Client: How does an antibody grip a surface crowded with carboxylates, which are costly to strip of water, yet broken up by hydrophobic side chains? That is the problem at this site on a DUF1828 domain-containing protein from Lactobacillales.

The target is: MNIEVIQTDALDELNDMMAFWYLPDEKIISDDGWTYHEVYEETPQTEELAIRCCERFFCEFYQAEKEFIYRLKDNEDKETGITRLIQAITMFNTLYFK

My starting Fv is: VH: EVQLVQSGAEVKKPGASVKVSCKASGYTSKIRTIHWVRQAPGQGLEWIGGIRTFSGRAFYRRKFQGRVTMTADTSTSTVYMELSSLRSEDTAVYYCARFATPVYDPRDYWGQGTLVTVSS VL: DVQVTQSPSSLSASVGDRVTITCRSSQSLVYRYGINVLSWYLHKPGKAPQLLIYEASNRASGVPDRFSGSGSGTDFTLTISSLQPEDFATYYCQQGLDSPTTFGQGTKVEIK

Folding the sequences together gives this model.
């Protein structure tokens, strides 16, 4: 309903363009779990890697839904959040799938 | 305001399949994952698997891998769980659920349950 | 898989009693932000499970304040401060840290 799909030019580990979901009522940008669902095996170490990658770029790995999310601050431009998510996801993909 | 409504009770013979539906209504954008949980008579709750409602990606407990298939129909806001090669120990009440995810919605939502009886 | 084990398996109590149920996890349920990914559910025959506590200590919406959760890491407790007639049910803990998510075996709280 109040969800905006954000298409980006950033490539994931499969060379598909990353897309995000903006939930304006929650002030959250999310990858809907697309990144984490591609891992070979879900382990505490894999989740710790996702958390560390997120923390470097002021993002959050939401464990309950296995999502890479960014929480927008008041009046924050969502483009900043999109950039931060691309950075966190790219780092995770590089470190995990290489 | 979110409601999950399941299909009705089923009686099946061993070796058959059953397909249970779970229709979501209300503000469904906050339903990120629908989970399936069952309870056999005299037993505890057992998680079967889940499905991402946007992508349709399903993930299953290893015990059920190869016998369970979960699908989503976004046009009707309905998810399905199909369990094949039924055995008597599969007799249970099957629930679909949206677990609490405080980032999106701290409330949980459960379907009313679907009794599946497997008998010869 | 992360296993969670409840104790006791059943107990008998009277209306007004204080009831304590424990849940022990095979590994820590705490993550970097201090959040314990453990929930408590109430389940009665013929009804859907009802969430009582999420993230170890947060009461779900509409849950009476006689229910409280505590604990961190591997050891968790659900407390019912004054048991009411509607509280006779089976209680489950659930870990949400890792896939597959798992439920404890249940604790049946019976009258008397």
């Amino acid at each position: 309903m109040n969800i905006e799909v954000i298409q980006t030019d950033a490539l994931d580990e499969l060379n598909d363009m990353m897309a995000f979901w903006y939930l304006p009522d929650e002030k959250i940008i999310s990858d809907d779990g697309w990144t984490y669902h591609e891992v070979y095996e879900e382990t505490p170490q894999t989740e710790e890697l996702a958390i560390r990658c997120c923390e470097r770029f002021f993002c959050e790995f939401y464990q309950a839904e296995k999502e890479f999310i960014y929480r927008l601050k008041d009046n924050e431009d969502k483009e900043t959040g999109i950039t931060r998510l691309i950075q966190a996801i790219t780092m995770f993909n590089t470190l995990y799938f290489k | 305001e979110v409601q999950l409504v399941q299909s009705g009770a089923e009686v099946k013979k061993p070796g058959a399949s059953v397909k249970v539906s779970c229709k979501a209504s209300g503000y469904t954008s906050k339903i990120r994952t629908i989970h399936w949980v069952r309870q056999a008579p005299g037993q505890g709750l057992e998680w079967i698997g889940g499905i991402r409602t946007f992508s349709g990606r399903a993930f299953y407990r290893r015990k059920f891998q190869g016998r369970v298939t979960m699908t989503a129909d976004t046009s009707t806001s309905t998810v399905y769980m199909e369990l094949s090669s039924l055995r008597s120990e599969d007799t249970a009440v099957y629930y679909c659920a949206r677990f609490a995810t405080p980032v999106y919605d701290p409330r949980d939502y459960w379907g009313q349950g679907t009794l599946v009886t497997v008998s010869s | 898989d992360v296993q969670v084990t409840q104790s006791p398996s059943s107990l008998s109590a009277s209306v007004g009693d204080r009831v304590t149920i424990t849940c022990r996890s095979s590994q820590s349920l705490v993550y970097r932000y201090g959040i314990n990914v453990l929930s408590w559910y109430l389940h009665k025959p013929g009804k859907a499970p009802q969430l009582l506590i999420y993230e170890a200590s947060n009461r779900a919406s509409g849950v009476p304040d006689r229910f409280s959760g505590s604990g961190s890491g591997t050891d968790f407790t659900l407390t019912i401060s004054s048991l009411q007639p509607e509280d006779f049910a089976t209680y489950y803990c659930q870990q949400g840290l890792d896939s597959p998510t798992t439920f404890g075996q249940g604790t049946k709280v019976e009258i008397k």

Consultant: Every structure and effect here comes from a computer prediction, with nothing measured in a lab. Numbering is sequential along each chain, and each round is compared with the running best, initially your Fv.

Client: Does it bind better with heavy-chain R52->S/V103->P and light-chain S99->A?

Consultant: No, it is predicted to bind far worse, with no reliable pose. Heavy-chain R52 forms salt bridges with target D32, E65 and E67, while heavy-chain V103 hydrogen-bonds through its backbone to target Y62. Serine lacks the charge and proline the backbone NH, so either could be responsible.

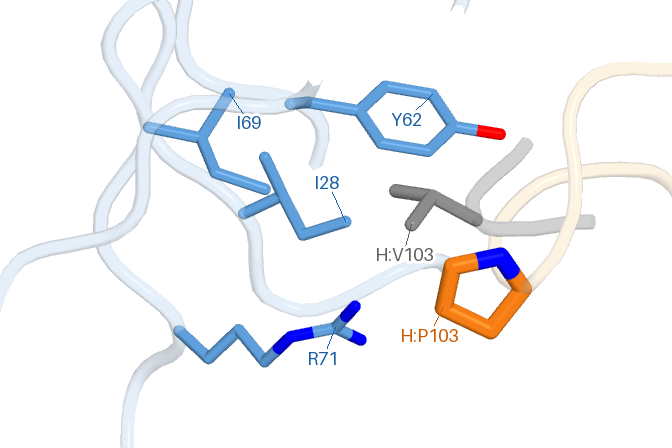
Heavy-chain V103->P is overlaid on the earlier pose, old side chain gray and new orange, with target I28, Y62, I69 and R71 in blue. Here and below, any dashes link polar atoms that lie close in one sampled model; the description keeps to bonds found in a majority of the models.

Client: Do heavy-chain R57->S and light-chain L97->Y/D98->R leave binding intact?

Consultant: No, they severely impair predicted binding. Serine probably cannot replace heavy-chain R57's packing and hydrogen bond at target H37, but with the pose uncertain, no single change can be blamed.

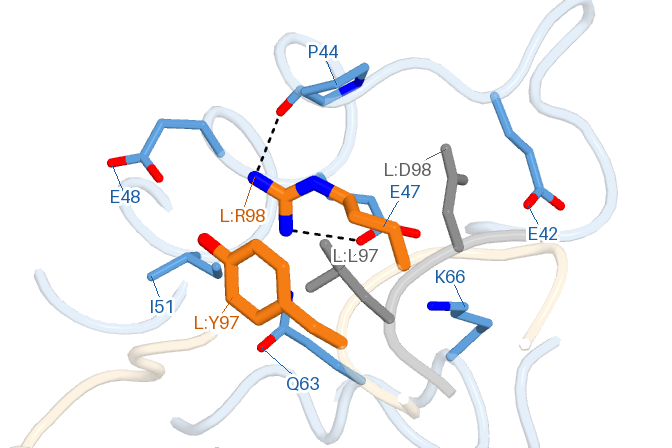
Light-chain L97->Y/D98->R is shown with target E42, E47, Q63 and K66.

Client: I'm thinking about heavy-chain R32->G/R57->D. Worth it?

Consultant: Probably not; binding is predicted to fall sharply, and no clear pose emerges. Glycine cannot keep the salt bridges to target D32 and E67, and aspartate brings negative charge toward an acidic surface.

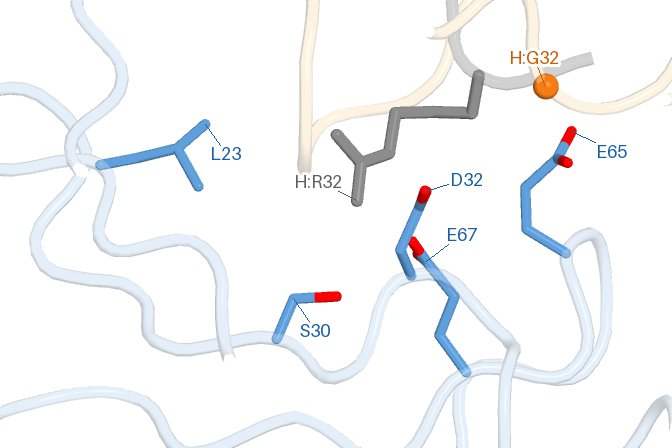
Heavy-chain R32->G is shown with target D32, E65 and E67.

Client: Suppose heavy-chain R52->N and light-chain R32->K are introduced. What happens?

Consultant: Binding is expected to weaken, and the pose is unresolved. Lysine keeps the charge that pairs with target E48 and E55, so I suspect the neutral asparagine more.

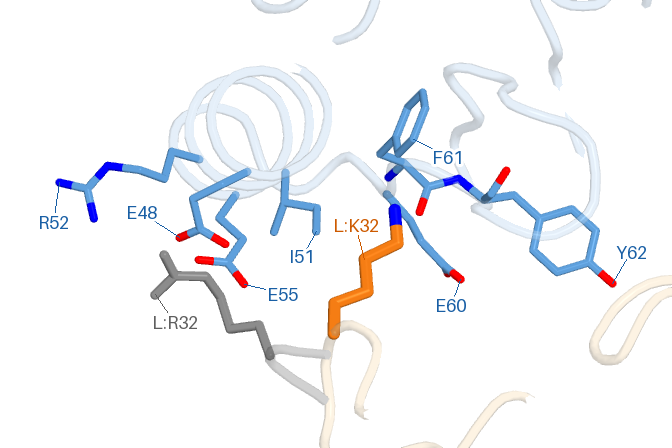
Light-chain R32->K is overlaid on the earlier pose with target E48, I51 and E55.

Client: Say we engineer in heavy-chain S55->M and light-chain S99->I. Gain, loss or no real change?

Consultant: No real change is predicted. Methionine extends serine's packing on target W34 to H37, while isoleucine finds no stable partner. Neither is kept.

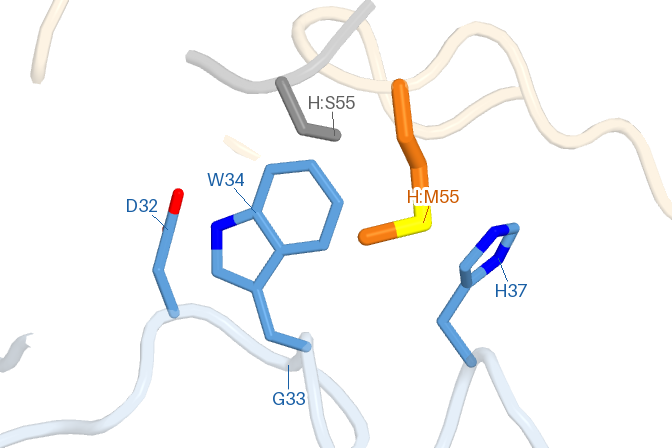
Heavy-chain S55->M is shown with target W34 and H37.

Client: Is binding better with heavy-chain S55->D?

Consultant: No, the prediction is far worse, with no dependable pose. This position beside target W34 accommodates the larger methionine, so repulsion from the acidic surface is a likelier cause than size.

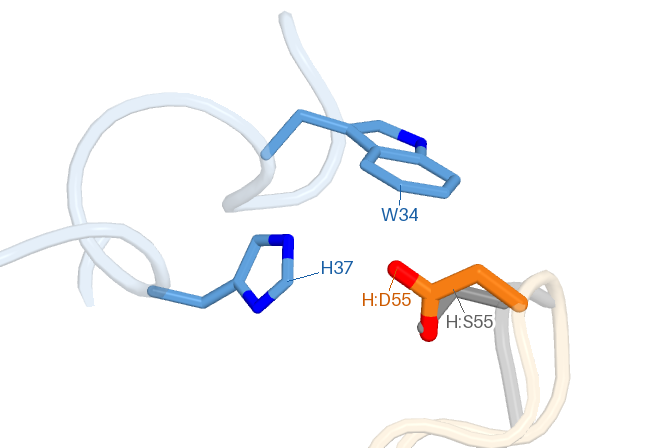
Heavy-chain S55->D is overlaid on the earlier pose with target W34 and H37.

Client: Does binding survive heavy-chain Y104->R and light-chain Y31->H intact?

Consultant: No, modelled binding suffers and the placement becomes uncertain. Heavy-chain Y104 lies against target L23, I28 and Y62 and hydrogen-bonds to E67; light-chain Y31 hydrogen-bonds to target E47. Added positive charge apparently cannot make up for these tyrosines.

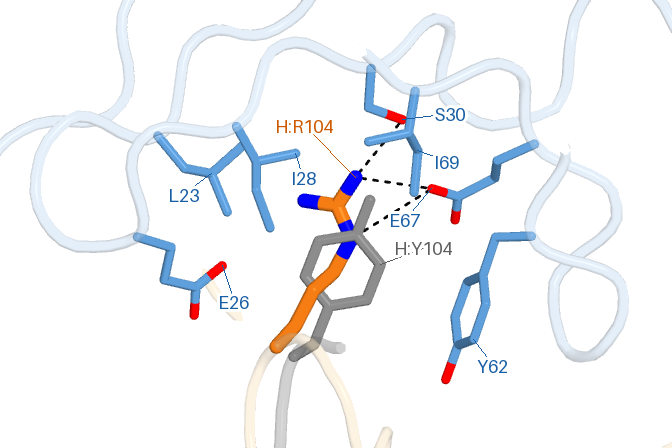
Heavy-chain Y104->R is shown with target L23, I28, Y62 and E67.

Client: Is heavy-chain Y104->N worth trying?

Consultant: Probably not; predicted binding falls. There is no trustworthy pose, but asparagine can still hydrogen-bond, which suggests that tyrosine's reach and ring packing matter.

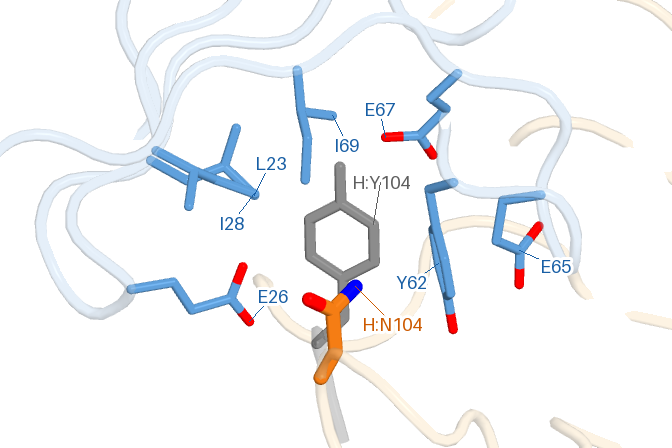
Heavy-chain Y104->N is shown with target L23, I28, Y62 and E67.

Client: What would happen with heavy-chain T101->H/Y104->N?

Consultant: Binding is predicted to weaken, again without a settled pose. Histidine replaces a threonine resting against target Y62 and E65, and shows no sign of compensating for the missing tyrosine.

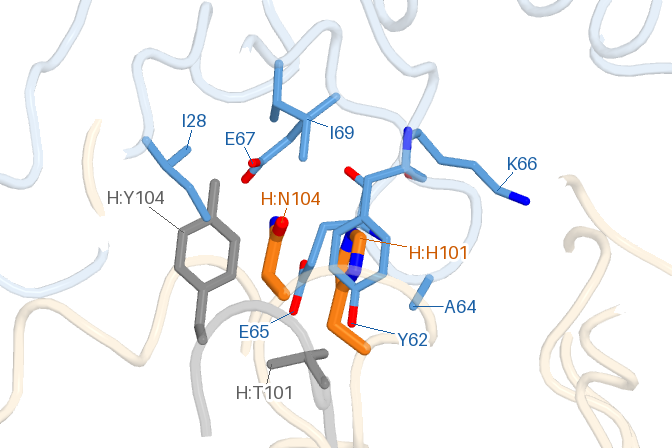
Heavy-chain T101->H/Y104->N is overlaid on the earlier pose with target Y62, E65 and E67.

Client: Say we make heavy-chain R32->Y. Gain, loss or neither?

Consultant: A predicted gain, making this the running best. Arginine's salt bridges to target D32 and E67 give way to packing against target I3 and L23 and a hydrogen bond to E26. Heavy-chain R52 still pairs with both vacated carboxylates, so covering hydrophobic surface may be worth more than another charge.

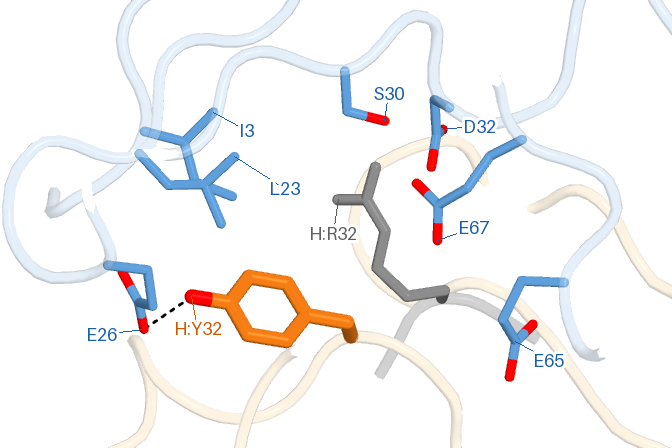
Heavy-chain R32->Y is shown with target I3, L23, E26, D32 and E67.

Client: Does that design bind better with heavy-chain Y27->I/R52->H and light-chain Y31->F?

Consultant: No, it is predicted to bind about the same, so these are not kept. The tyrosines' hydrogen bonds to target D25 and E60 disappear. Histidine replaces arginine's salt bridges with packing and hydrogen bonds to target D32 and the E65 backbone, which may explain why it is tolerated.

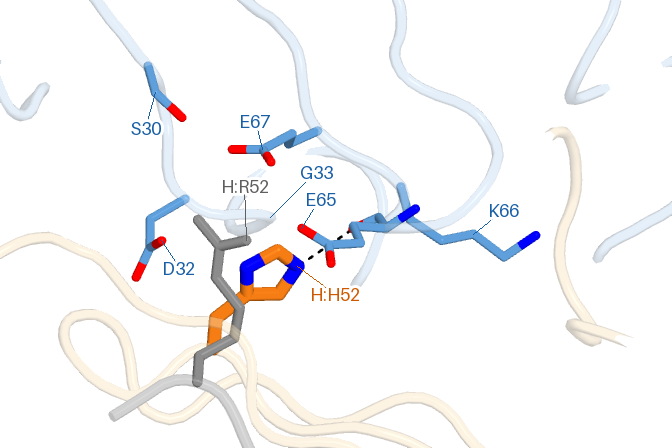
Heavy-chain R52->H is shown with target D32, G33, E65 and E67.

Client: Does light-chain R32->M/L97->Y leave binding intact?

Consultant: Yes, and predicted binding improves, so both carry forward. In the running best, this arginine pairs with target E60; methionine keeps the packing without the charge. Tyrosine retains leucine's contact with target Q63 and backbone hydrogen bond to A64, and adds a hydrogen bond to Q63. Either change could supply the gain.

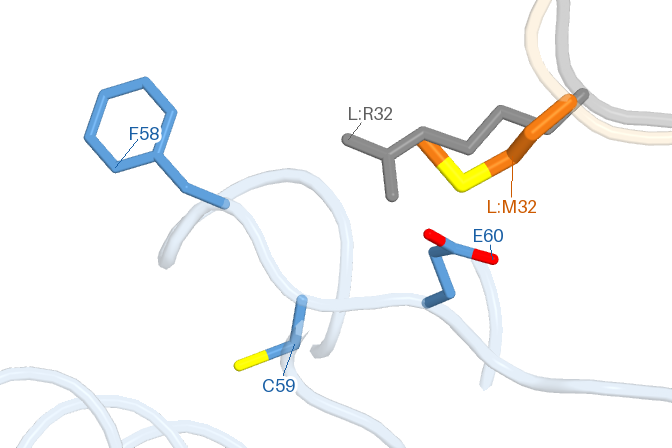
Light-chain R32->M is shown with target F58, C59 and E60.

Client: I'm considering heavy-chain R52->L. Worth it?

Consultant: Probably not; computed binding drops steeply, leaving no convincing pose. Leucine offers target D32, E65 and E67 neither charge nor side-chain hydrogen bonds.

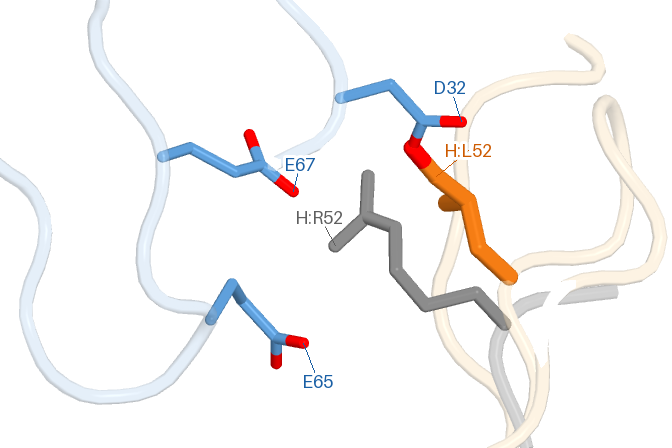
Heavy-chain R52->L is shown with target D32, E65 and E67.

Client: Suppose we introduce heavy-chain Y27->M and light-chain M32->Y/Y33->G. What then?

Consultant: Binding is expected to improve, and all three join the running best. The new tyrosine spans target E55 and E60, where methionine meets only E60. The other two positions have little target contact before or after, though elsewhere heavy-chain K30 and I31 gain packing on target I3 and W21, respectively. The credit cannot be divided.

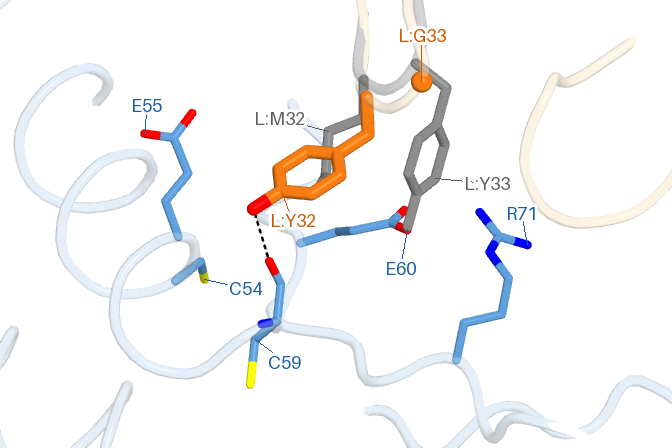
Light-chain M32->Y/Y33->G is shown with target E55, E60 and R71.

Client: Say we add heavy-chain K30->F and light-chain Y97->N/D98->Y. Gain, loss or no real change?

Consultant: No real change in predicted binding, so the running best stands. Phenylalanine loses lysine's contacts with target M1 and I3, and asparagine keeps only the backbone bond to target A64. The new tyrosine trades a salt bridge with target K66 for packing on Q63. New contacts from heavy-chain R52, V103 and Y104 may offset the losses.

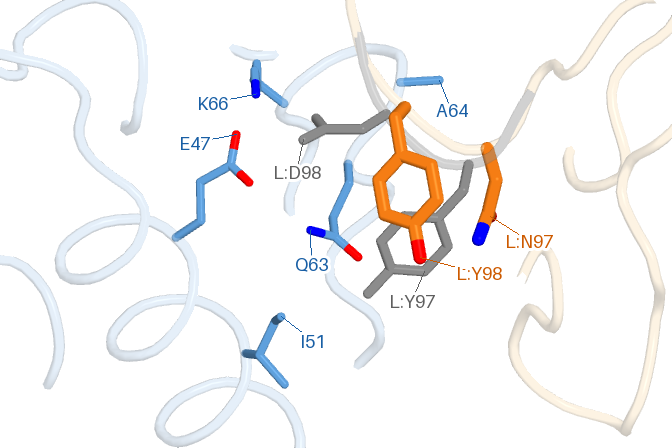
Light-chain Y97->N/D98->Y is shown with target Q63, A64 and K66.

Client: Does light-chain T101->L make it bind better?

Consultant: No, the prediction is about the same, and it is not kept. Threonine makes no lasting contact, and leucine only grazes target A64.

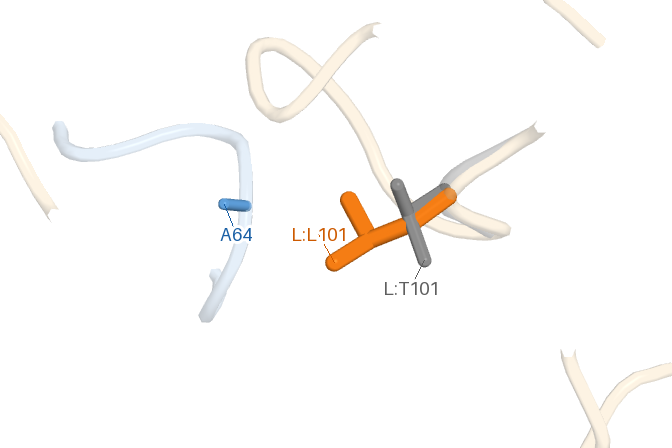
Light-chain T101->L is shown with target A64.

Client: On the present running best, does heavy-chain R52->L leave binding intact?

Consultant: No, it again greatly impairs predicted binding. This time a pose shows leucine merely brushing target D32 and E65, with the salt bridges gone. The acidic cluster seems to need a polar partner that fits it.

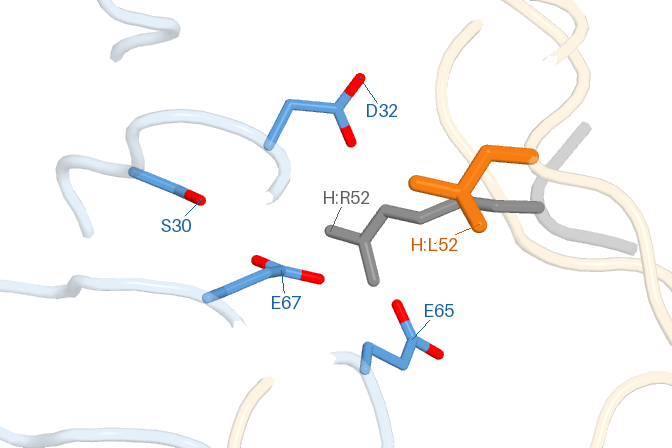
Heavy-chain R52->L is shown with target S30, D32, E65 and E67.

Client: Is light-chain D98->Y/S99->G worth it?

Consultant: Probably not; a large fall in binding is predicted. The salt bridge to target K66 and the packing on target A64 go, as does light-chain Y97's hydrogen bond to target Q63. Since D98->Y is tolerated in other company, glycine's flexibility or this particular combination may be responsible.

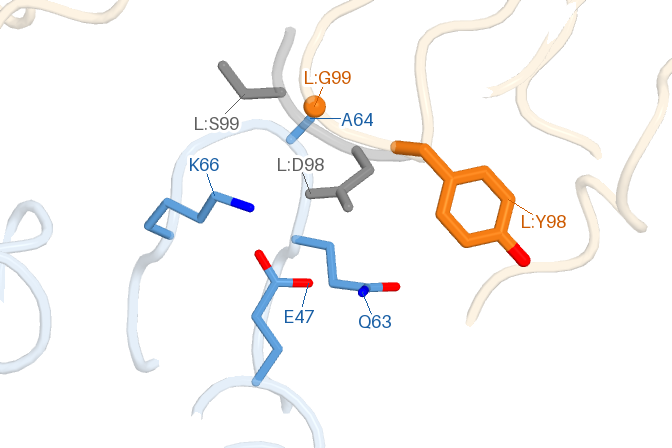
Light-chain D98->Y/S99->G is shown with target E47, Q63, A64 and K66.

Client: Which design is best overall?

Consultant: The one with heavy-chain Y27->M/R32->Y and light-chain R32->Y/Y33->G/L97->Y. It is predicted to bind far better than the start, with a confidently modelled interface.

Its sequence is: VH: EVQLVQSGAEVKKPGASVKVSCKASGMTSKIYTIHWVRQAPGQGLEWIGGIRTFSGRAFYRRKFQGRVTMTADTSTSTVYMELSSLRSEDTAVYYCARFATPVYDPRDYWGQGTLVTVSS VL: DVQVTQSPSSLSASVGDRVTITCRSSQSLVYYGGINVLSWYLHKPGKAPQLLIYEASNRASGVPDRFSGSGSGTDFTLTISSLQPEDFATYYCQQGYDSPTTFGQGTKVEIK

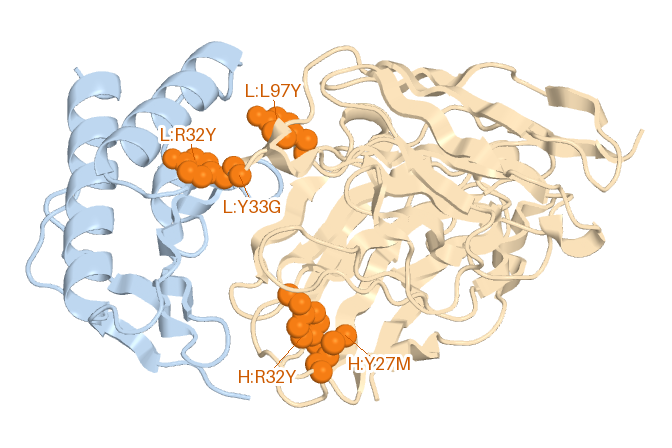
The final complex is shown with the target pale blue, the binder pale orange and side chains differing from the start as orange spheres.

Client: So what does this target want from a binder?

Consultant: The predictions favor arginine at heavy-chain position 52, facing target D32, E65 and E67, with histidine tolerated in one combination. They also favor heavy-chain Y104, which packs against target I28 and Y62 and hydrogen-bonds to E67. Around these, heavy-chain I31 and F54 cover target I3 and W21, heavy-chain V103 meets target Y62 and I69, and heavy-chain R57 rests on target W34 and H37.

Despite the acidic surface, tyrosine is favored over arginine at heavy-chain position 32, although its contacts are not evident in the final model. Light-chain Y31, Y32 and Y97 together cover target E55, E60, Y62 and Q63, but their individual contributions are untested.

The predictions argue against leucine at heavy-chain position 52, aspartate at 55 and asparagine at 104, and against pairing light-chain D98->Y with S99->G. They favor positive charge at the carboxylate cluster, surrounded by hydrophobic packing and rings that can also hydrogen-bond.